# Antibody substitutions against a Spirosoma DUF2158 domain-containing protein

Target, a DUF2158 domain-containing protein from Spirosoma: METAQTQFQPGDHVTVLDGGPPMIVKSTKEGGRIVTCAPIQEEHGGEQDYDATKLTKLDSQQGDQK

Starting antibody Fv, numbered sequentially along each chain: VH: EVQLQESGPSLVKPSQTLSLTCSVTGVSITLHLWNWIRKFPGNKFEYMGYIVNPRNIYYNPSLKSRISFTRDTSKNQFYLKLNSVTTEDTATYYCAINTGDIWGAGTTVTVSS VL: DVVMTQSPVSLPVSLGDQASISCRSSQSVTDSFGHNYLHWFLQKPGQSPKLLIYKGSNRYSGVPDRFSGSGSGTDFTFKISRVEAEDLGVYFCFQAEHYPKTFGGGTKLEIK

This is the structural model for those sequences.
């Protein structure tokens, strides 16, 4: 059984695959399985916890740009 | 301020490939999740899938063998290709951002001889 | 696929009435953190869909407060407290918890 890897770090821009606004990662718990995020636009609410499997990074990778 | 607009052919013959473009203004496509959705006659929607980037794409299994998504970040556009179309692919095709926060105007595609 | 069942299929109302639309899913659309991945859209005649309610109960930006959503798990309700003429169209629920994401069959709001 592979050990779960932390895939998110504070400051990452993410979104919820199941729907939601763009967010920023604030912290992680339980070895990265639980990710605390807040919407980038403050009007969309405060911090909430998510299962890491529900999130994806929004930051573009160097090889994906232009 | 975010605007999406679908473009492509309005008529496609059976067995051909349907190619659609979603043109985006007001935000960078690298910062959001992008959806393709279609509406059949009779008010039935089908979620076709999403693209976030080339390594994070979802296709509805009902379309998996025939569909592909790509994007061009320099043009701020993302694309749908649907191979081997039949009359059952006649629908209005929409692109949408994130949850469906904003949709394009839609483009009606008829598959007919 | 998760089946989303809306009722009623057609909802005739008078202006000023309350309208209530039910959406039931064949599986829970609430995750382990209590997030409801159930959204409501309106498609007015000749227009693209507009998001009204996301995650069960949150009004999208610019949506009037006469629109509301409630529920969890498999049972969700969408309400209009006082129907206006511009509310005409077809209302759809949409679940994004399970893949493929699926829409309800729609509820046509008919005014007079």
């Amino acid at each position: 059984m592979e050990t779960a890897q932390t895939q998110f770090q504070p400051g990452d821009h993410v979104t919820v695959l199941d729907g939601g606004p763009p967010m920023i990662v604030k912290s992680t718990k339980e070895g990265g399985r639980i990710v605390t995020c807040a919407p980038i636009q403050e009007e969309h609410g405060g911090e909430q916890d998510y299962d890491a499997t529900k999130l994806t990074k929004l930051d573009s990778q160097q090889g994906d740009q232009k | 301020e975010v605007q999406l607009q679908e473009s492509g052919p309005s008529l496609v013959k059976p067995s051909q490939t349907l190619s659609l473009t979603c043109s985006v203004t007001g935000v960078s496509i690298t910062l959001h999740l992008w959806n393709w959705i279609r509406k059949f006659p009779g008010n039935k929607f089908e979620y076709m899938g999403y693209i976030v980037n080339p390594r994070n794409i979802y296709y509805n299994p009902s379309l998996k063998s025939r569909i592909s998504f790509t994007r061009d970040t320099s043009k701020n556009q993302f694309y749908l290709k649907l191979n081997s179309v039949t009359t059952e692919d006649t629908a209005t095709y929409y692109c949408a951002i994130n949850t469906g926060d904003i949709w394009g105007a839609g483009t009606t595609v008829t598959v007919s001889s | 696929d998760v089946v989303m069942t809306q009722s009623p299929v057609s909802l005739p109302v008078s202006l000023g009435d309350q309208a209530s639309i039910s959406c039931r899913s064949s599986q829970s659309v609430t995750d382990s953190f209590g997030h409801n991945y159930l959204h409501w859209f309106l498609q007015k005649p000749g227009q693209s869909p507009k998001l009204l309610i996301y995650k069960g109960s949150n009004r999208y930006s610019g949506v009037p407060d006469r629109f509301s959503g409630s529920g969890s798990g498999t049972d969700f309700t969408f309400k209009i407290s006082r129907v206006e003429a511009e509310d005409l169209g077809v209302y759809f629920c949409f679940q994004a918890e399970h893949y493929p994401k699926t829409f309800g069959g729609g509820t046509k709001l008919e005014i007079k």

Nothing was measured in the laboratory; all structures and outcomes were computed predictions.

## The loop around target Asp18

The first candidate combined heavy L31I with light A96S. Heavy Leu31 had grazed target Pro22 and Leu58, and light Ala96 had packed against target Asp18. When predicted binding was examined, the result was approximate parity with the starting design, which was retained. Heavy Ile31 remained peripheral, and a new hydrogen bond from light Ser96 to the target Asp18 backbone brought no evident net benefit.

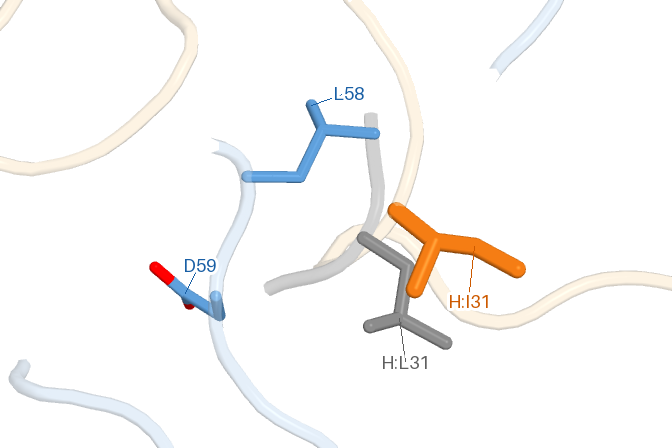
Heavy L31I near target Leu58 and Asp59, with the old side chain gray, the new one orange and target residues blue. Throughout, dashed lines are the polar contacts of just the one model drawn; the text counts only contacts that most of the models share.

Light E97D and Y99T came next. Light Glu97 had formed a salt bridge with target Lys54, while light Tyr99 had hydrogen-bonded to target Asp18 and the Leu17 backbone. The pair appeared to impair predicted binding and was dropped. Light Asp97 kept the salt bridge, but light Thr99 lost both hydrogen bonds. Several heavy-chain packing contacts also disappeared, so the cost may have been spread across the interface.

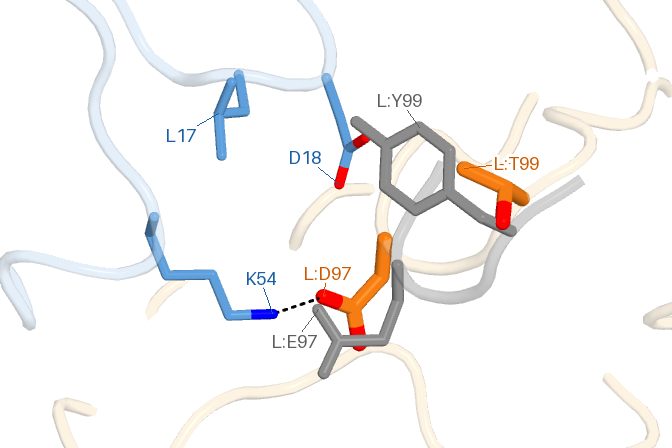
Light E97D and Y99T with target Leu17, Asp18 and Lys54.

Heavy T30V and light Y37H replaced a threonine that skimmed target Leu58 and Ser60 and a tyrosine that packed against target Val16 and Asp18. The modelled interface was plausibly less stable, and the starting design stood. Heavy Val30 reached target Gln61, and light His37 hydrogen-bonded to target Asp18. Lost Val16 packing and lost hydrogen bonds to target Gly20 and Gln48 may have outweighed these additions.

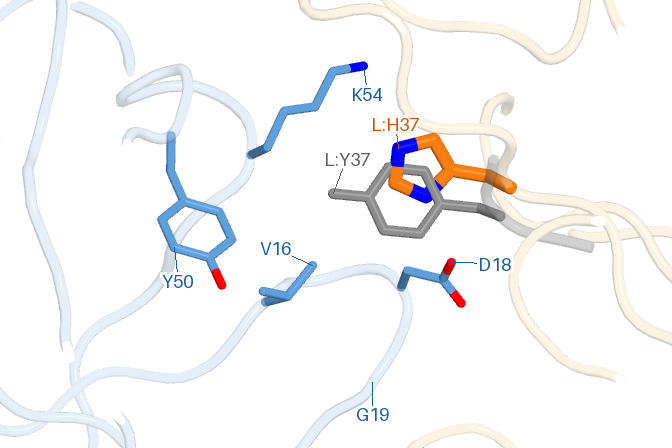
Light Y37H among target Val16, Asp18, Gly19, Tyr50 and Lys54.

## Target Gln48 to Asp51 and the heavy-chain loops

Heavy N98S was paired with light H35R. Heavy Asn98 had brushed target Gly20 and Pro22; light His35 had packed against target Gln48 and Tyr50 and hydrogen-bonded to Gln48 and the Asp49 backbone. Predicted binding was stronger than that of the starting design, and both substitutions were carried forward. Light Arg35 preserved both hydrogen bonds and the Tyr50 packing, while heavy Ser98 lay lightly against target Gly19 and Gly20. Heavy Asn53 and Asn56 gained hydrogen bonds to target Asp59 and the Lys57 backbone, respectively, suggesting that the antibody had settled more favorably.

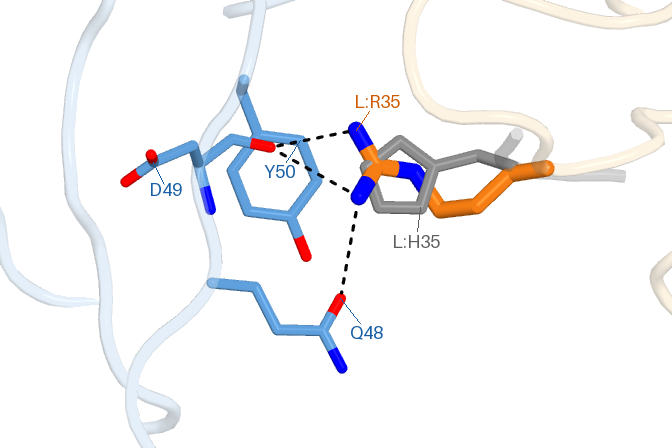
Light H35R beside target Gln48, Asp49 and Tyr50.

The following candidate carried heavy S98T with light F33H and E97N. Heavy Ser98 had bordered the two target glycines, light Phe33 had packed against target Ile34, Asp49 and Tyr50, and light Glu97 had paired with target Lys54. The computed result was a large loss relative to the best design so far, and the set was discarded. No reliable pose emerged. Giving up both a nonpolar ring and a charge pair was a possible, untested cause.

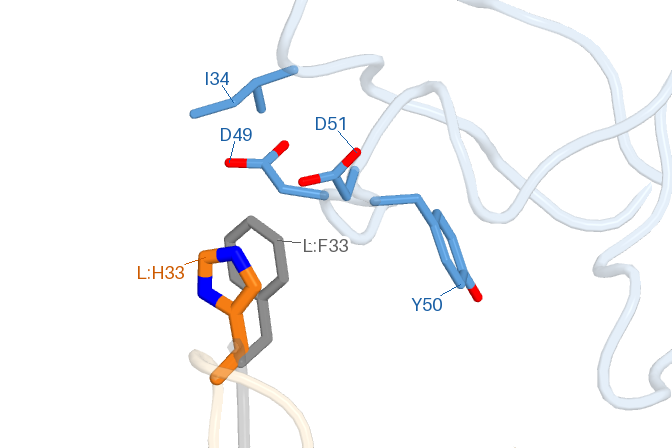
Light F33H laid onto the earlier pose, with target Ile34, Asp49, Tyr50 and Asp51.

Heavy V52W and S98L were then combined with light R35Y. Heavy Val52 had rested on target Leu58, heavy Ser98 beside the glycines, and light Arg35 along target Gln48 to Tyr50. The substitutions appeared to impair predicted binding severely and were not kept. The complex could not be modelled with confidence; added bulk or loss of the arginine's hydrogen bonds might have been responsible.

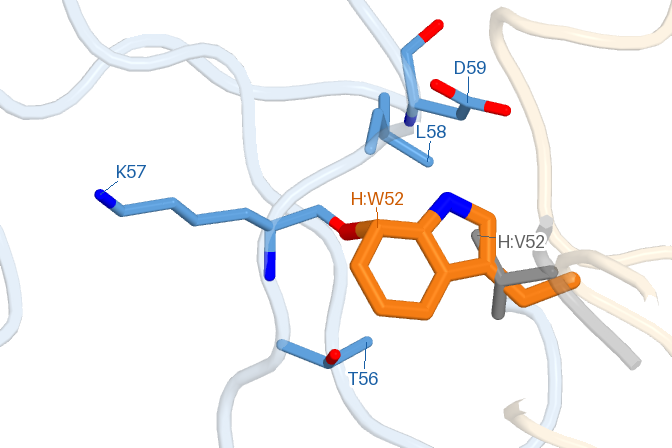
Heavy V52W near target Thr56, Lys57, Leu58 and Asp59.

## The heavy-chain face

Heavy L31R, N56E and T99W were introduced together. Heavy Leu31 had grazed target Pro22 and Leu58, heavy Asn56 had hydrogen-bonded to target Thr56 and the Lys57 backbone, and heavy Thr99 had skimmed target Asp18 to Gly20. The modelled interface was plausibly more stable, and all three were carried forward.

Heavy Arg31 reached target His13, packing against it and forming a hydrogen bond. Heavy Glu56 kept the Thr56 bond and packed against target Leu17 and Thr56. Heavy Trp99 covered target Gly19 and Gly20, whose lack of side chains can let a flat ring approach the backbone. Heavy Ser98 also gained a hydrogen bond to the Gly20 backbone. The broader contact probably helped, although no single substitution could be credited.

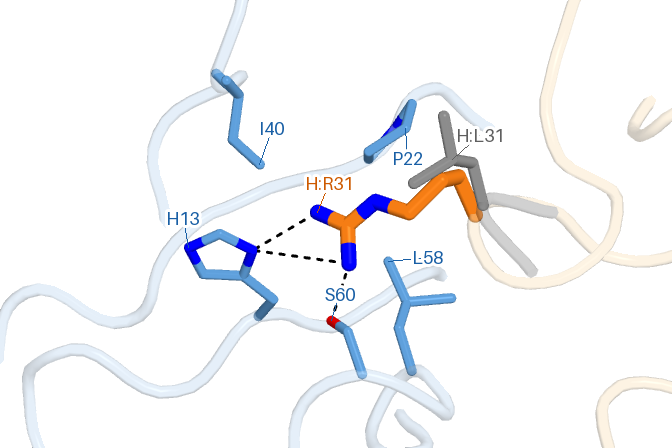
Heavy L31R with target His13, Pro22, Ile40, Leu58 and Ser60.

Heavy L33F, heavy V52A and light Y37I altered residues that had packed against target Leu17, Thr56 and Asp18, respectively. Predicted binding was much weaker than that of the best design so far, which was retained. Heavy Phe33 spread onto target Thr15 and Gly19, and light Ile37 still met Asp18, but heavy Ala52 made only slight contact. Heavy Glu56 and Ser98 lost their hydrogen bonds, suggesting a disturbed fit.

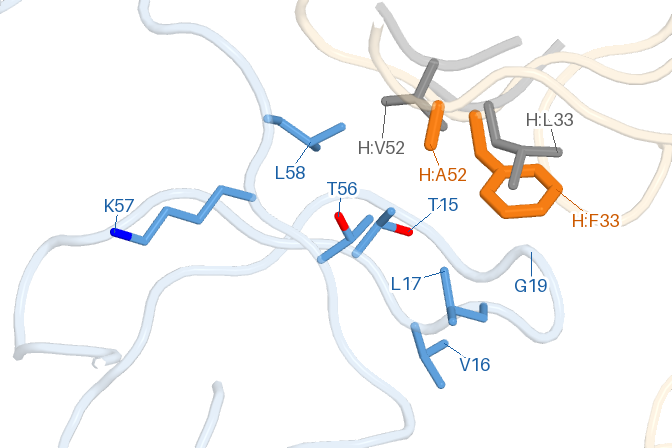
Heavy L33F and V52A near target Thr15 to Leu17, Gly19 and Thr56 to Leu58.

Another candidate contained heavy R31S, Y50W and N53R. The original residues had engaged target His13, Leu17 and the Lys57 backbone, respectively. The predicted result was a loss, and none was adopted. Heavy Trp50 and Arg53 reproduced their predecessors' contacts, whereas heavy Ser31 no longer reached His13. That gap, along with lost packing between heavy Glu56 and target Leu17, offered a likely explanation.

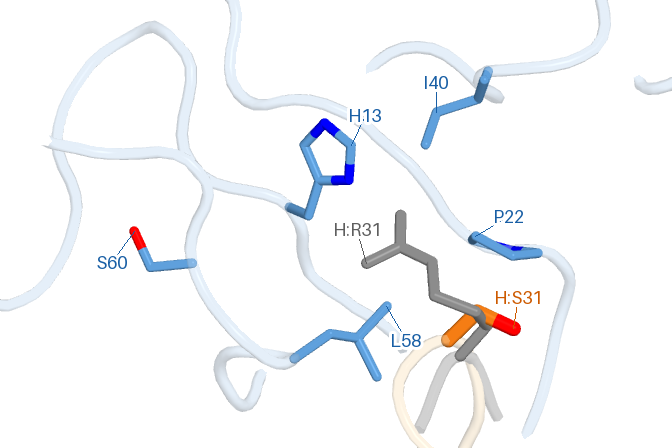
Heavy R31S with target His13, Pro22, Ile40, Leu58 and Ser60.

## The CDR3 loops and their neighbors

Light H98N and Y99L replaced a histidine with no steady target contact and the tyrosine that hydrogen-bonded to target Asp18 and the Leu17 backbone. The pair appeared to improve predicted binding and was carried forward. Neither new residue touched the target consistently, although light Glu97 regained a backbone hydrogen bond with target Lys54. The contacts did not readily explain the gain. The tyrosine's bonds were evidently dispensable here, so their loss alone was an unconvincing explanation for the earlier E97D and Y99T result.

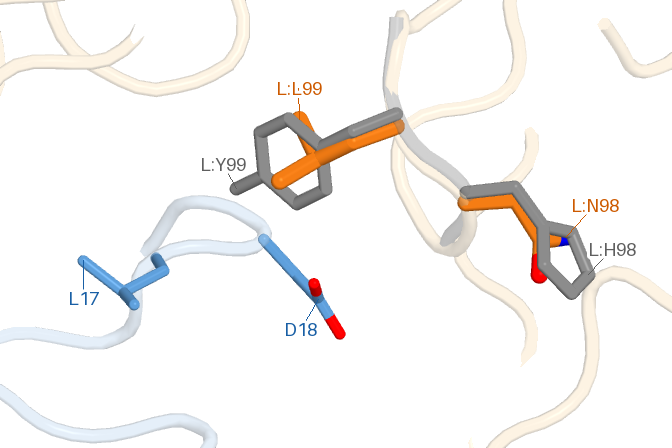
Light Y99L and H98N near target Leu17 and Asp18.

Heavy R55Q and W99H were tested with light F33Y. Heavy Arg55 had made no steady contact, heavy Trp99 had covered the target glycines, and light Phe33 had packed against target Ile34, Asp49 and Tyr50. The modelled interface was plausibly far less stable, and the candidate was set aside. The pose shifted: heavy His99 traded packing for a backbone hydrogen bond with target Gly19, light Tyr33 lost Ile34, and heavy Ser98 lost its Gly20 bond. Reduced nonpolar contact may have loosened both chains.

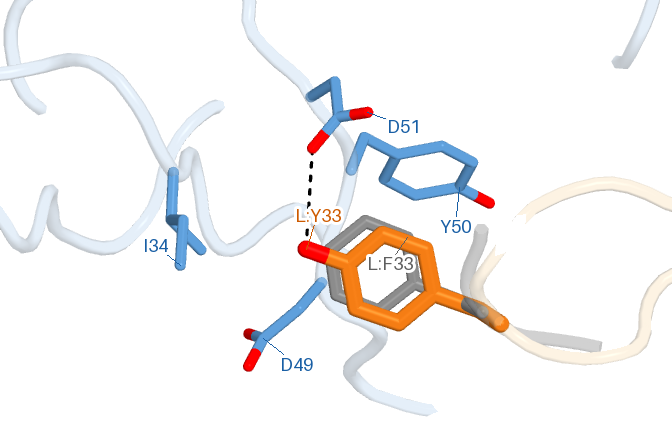
Light F33Y beside target Ile34, Asp49, Tyr50 and Asp51.

Heavy R55A and S98V were combined with light E97T. Heavy Arg55 had lacked a steady partner, heavy Ser98 had hydrogen-bonded to the target Gly20 backbone, and light Glu97 had held target Lys54. Predicted binding was much weaker, and the best design so far stood. In a shifted pose, heavy Val98 made no consistent contact, and light Thr97 kept only the backbone bond with Lys54. Removing the negative charge near target Asp18 apparently did not compensate for the lost salt bridge and other contacts.

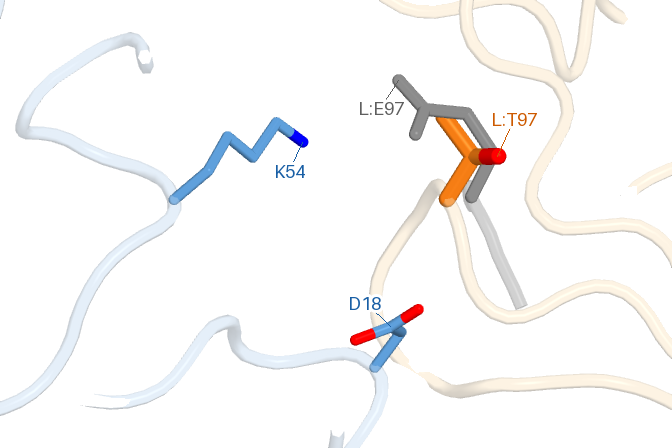
Light E97T with target Asp18 and Lys54.

## Light CDR1 and the heavy-chain loops

Heavy T30F, heavy S98G and light Y37R changed residues that had contacted target Asp59, Gly20 and Asp18, respectively. The computed result was a large loss in binding, and the set was dropped. The antibody adopted a different pose, in which light Arg37 formed a salt bridge with target Asp49 but lay near the like-charged Lys29. Heavy Phe30 and Gly98 made only glancing contacts. The new charge pair seemed a poor replacement for the previous fit.

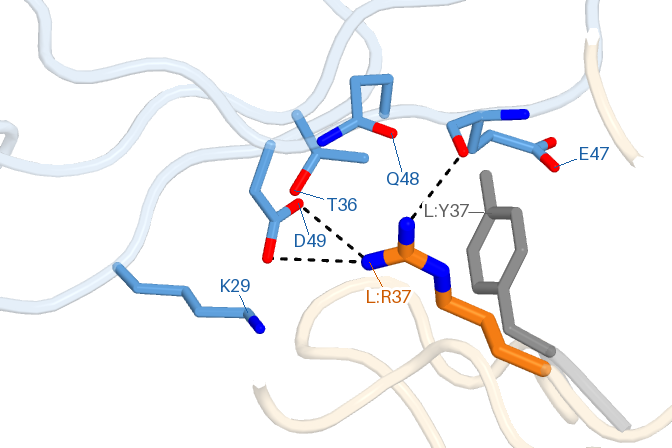
Light Y37R, with the old binder laid onto the new pose, near target Lys29, Thr36 and Glu47 to Asp49.

Heavy S98F accompanied light F33L and R35T. Heavy Ser98 had bonded to target Gly20, light Phe33 had packed against target Ile34, Asp49 and Tyr50, and light Arg35 had engaged target Gln48 to Tyr50. The combination appeared to impair predicted binding and was not retained. Heavy Phe98 lost the hydrogen bond, light Leu33 exchanged Ile34 for target Asp51, and light Thr35 only brushed Gln48. The shorter light-chain side chains probably covered this patch less well.

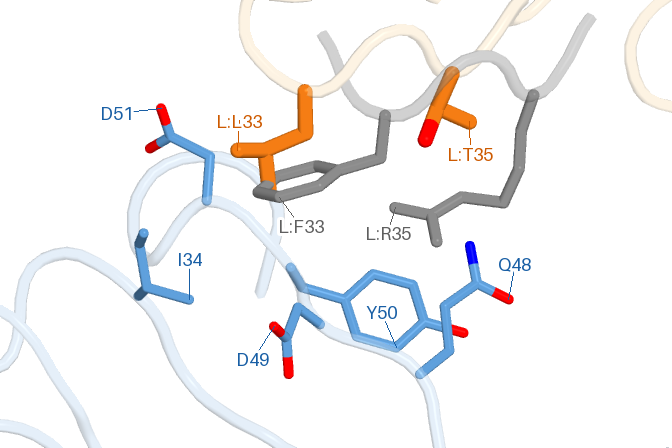
Light F33L and R35T with target Ile34 and Gln48 to Asp51.

Heavy V52Y was tested with light Y37T and E97D, at positions that had contacted target Thr56, Asp18 and Lys54, respectively. The modelled interface was plausibly much less stable, and the substitutions were discarded. No dependable pose was obtained. Crowding at heavy position 52 or reduced reach in the light chain could have contributed.

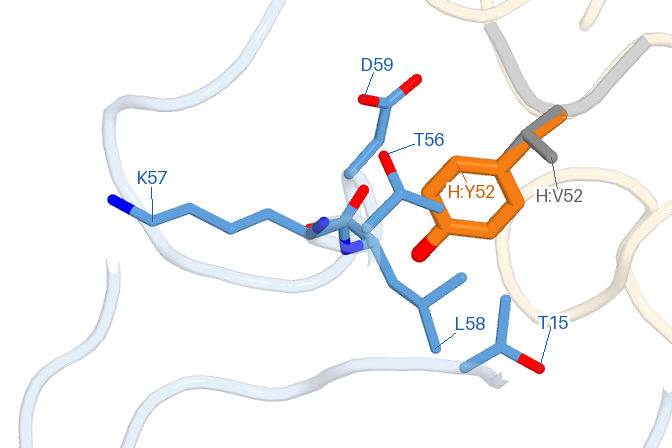
Heavy V52Y laid onto the earlier pose, with target Thr15 and Thr56 to Asp59.

Heavy N53W and light Y37L replaced an asparagine that hydrogen-bonded to the target Lys57 backbone and the tyrosine against target Asp18. Predicted binding was far weaker than that of the best design so far, and neither was kept. The placement was too uncertain to reveal contacts, although both substitutions made polar positions more hydrophobic.

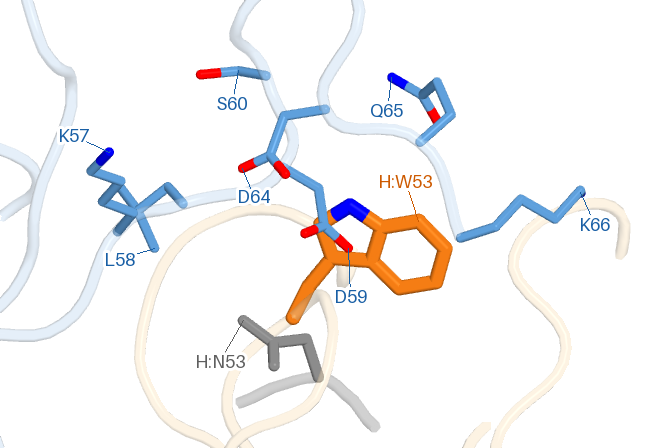
Heavy N53W laid onto the earlier pose, with target Lys57 to Ser60 and Asp64 to Lys66.

## The complete interface

The best design overall carried heavy L31R, N56E, N98S and T99W with light H35R, H98N and Y99L. Its interface was modelled with confidence, and its predicted binding was far stronger than that of the starting design.

Final sequence: VH: EVQLQESGPSLVKPSQTLSLTCSVTGVSITRHLWNWIRKFPGNKFEYMGYIVNPREIYYNPSLKSRISFTRDTSKNQFYLKLNSVTTEDTATYYCAISWGDIWGAGTTVTVSS VL: DVVMTQSPVSLPVSLGDQASISCRSSQSVTDSFGRNYLHWFLQKPGQSPKLLIYKGSNRYSGVPDRFSGSGSGTDFTFKISRVEAEDLGVYFCFQAENLPKTFGGGTKLEIK

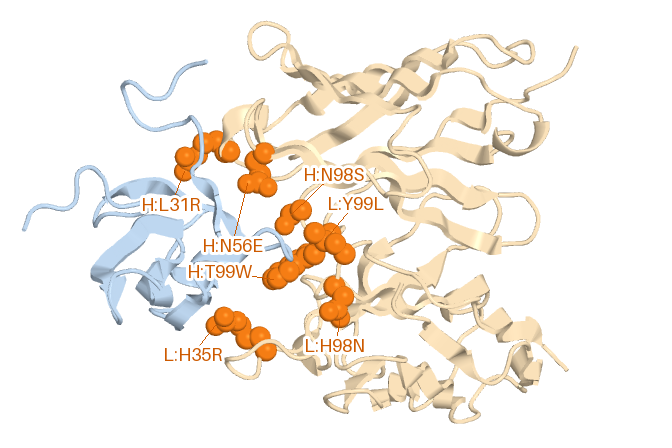
The final complex, with the target pale blue, the binder pale orange and side chains that differ from the start as orange spheres.

The predictions favored enclosing the target's Leu17 to Pro22 loop. Heavy Leu33 and Tyr50 supplied hydrophobic packing on target Leu17, heavy Trp99 laid a broad ring over the glycines, heavy Ser98 offered a small hydrogen-bonding side chain to Gly20, and light Tyr37 rested against Asp18.

On the heavy-chain flank, they favored the long Arg31 reaching target His13, compact Val52 and polar Glu56 at target Thr56, and a hydrogen-bond donor at position 53 for the target Lys57 backbone. On the light-chain flank, they favored nonpolar Phe33 over target Ile34 and Tyr50, Arg35 bonding to target Gln48 and Asp49, and acidic Glu97 opposite target Lys54.

Every candidate that replaced light Phe33, Arg35, Tyr37 or Glu97, or heavy Val52 or Ser98, was predicted to bind more weakly. Each contained other substitutions, so these preferences remained inferences. Taken together, the predictions argued against disturbing those positions, and against adding a single hydrogen bond or salt bridge at the expense of the surrounding fit.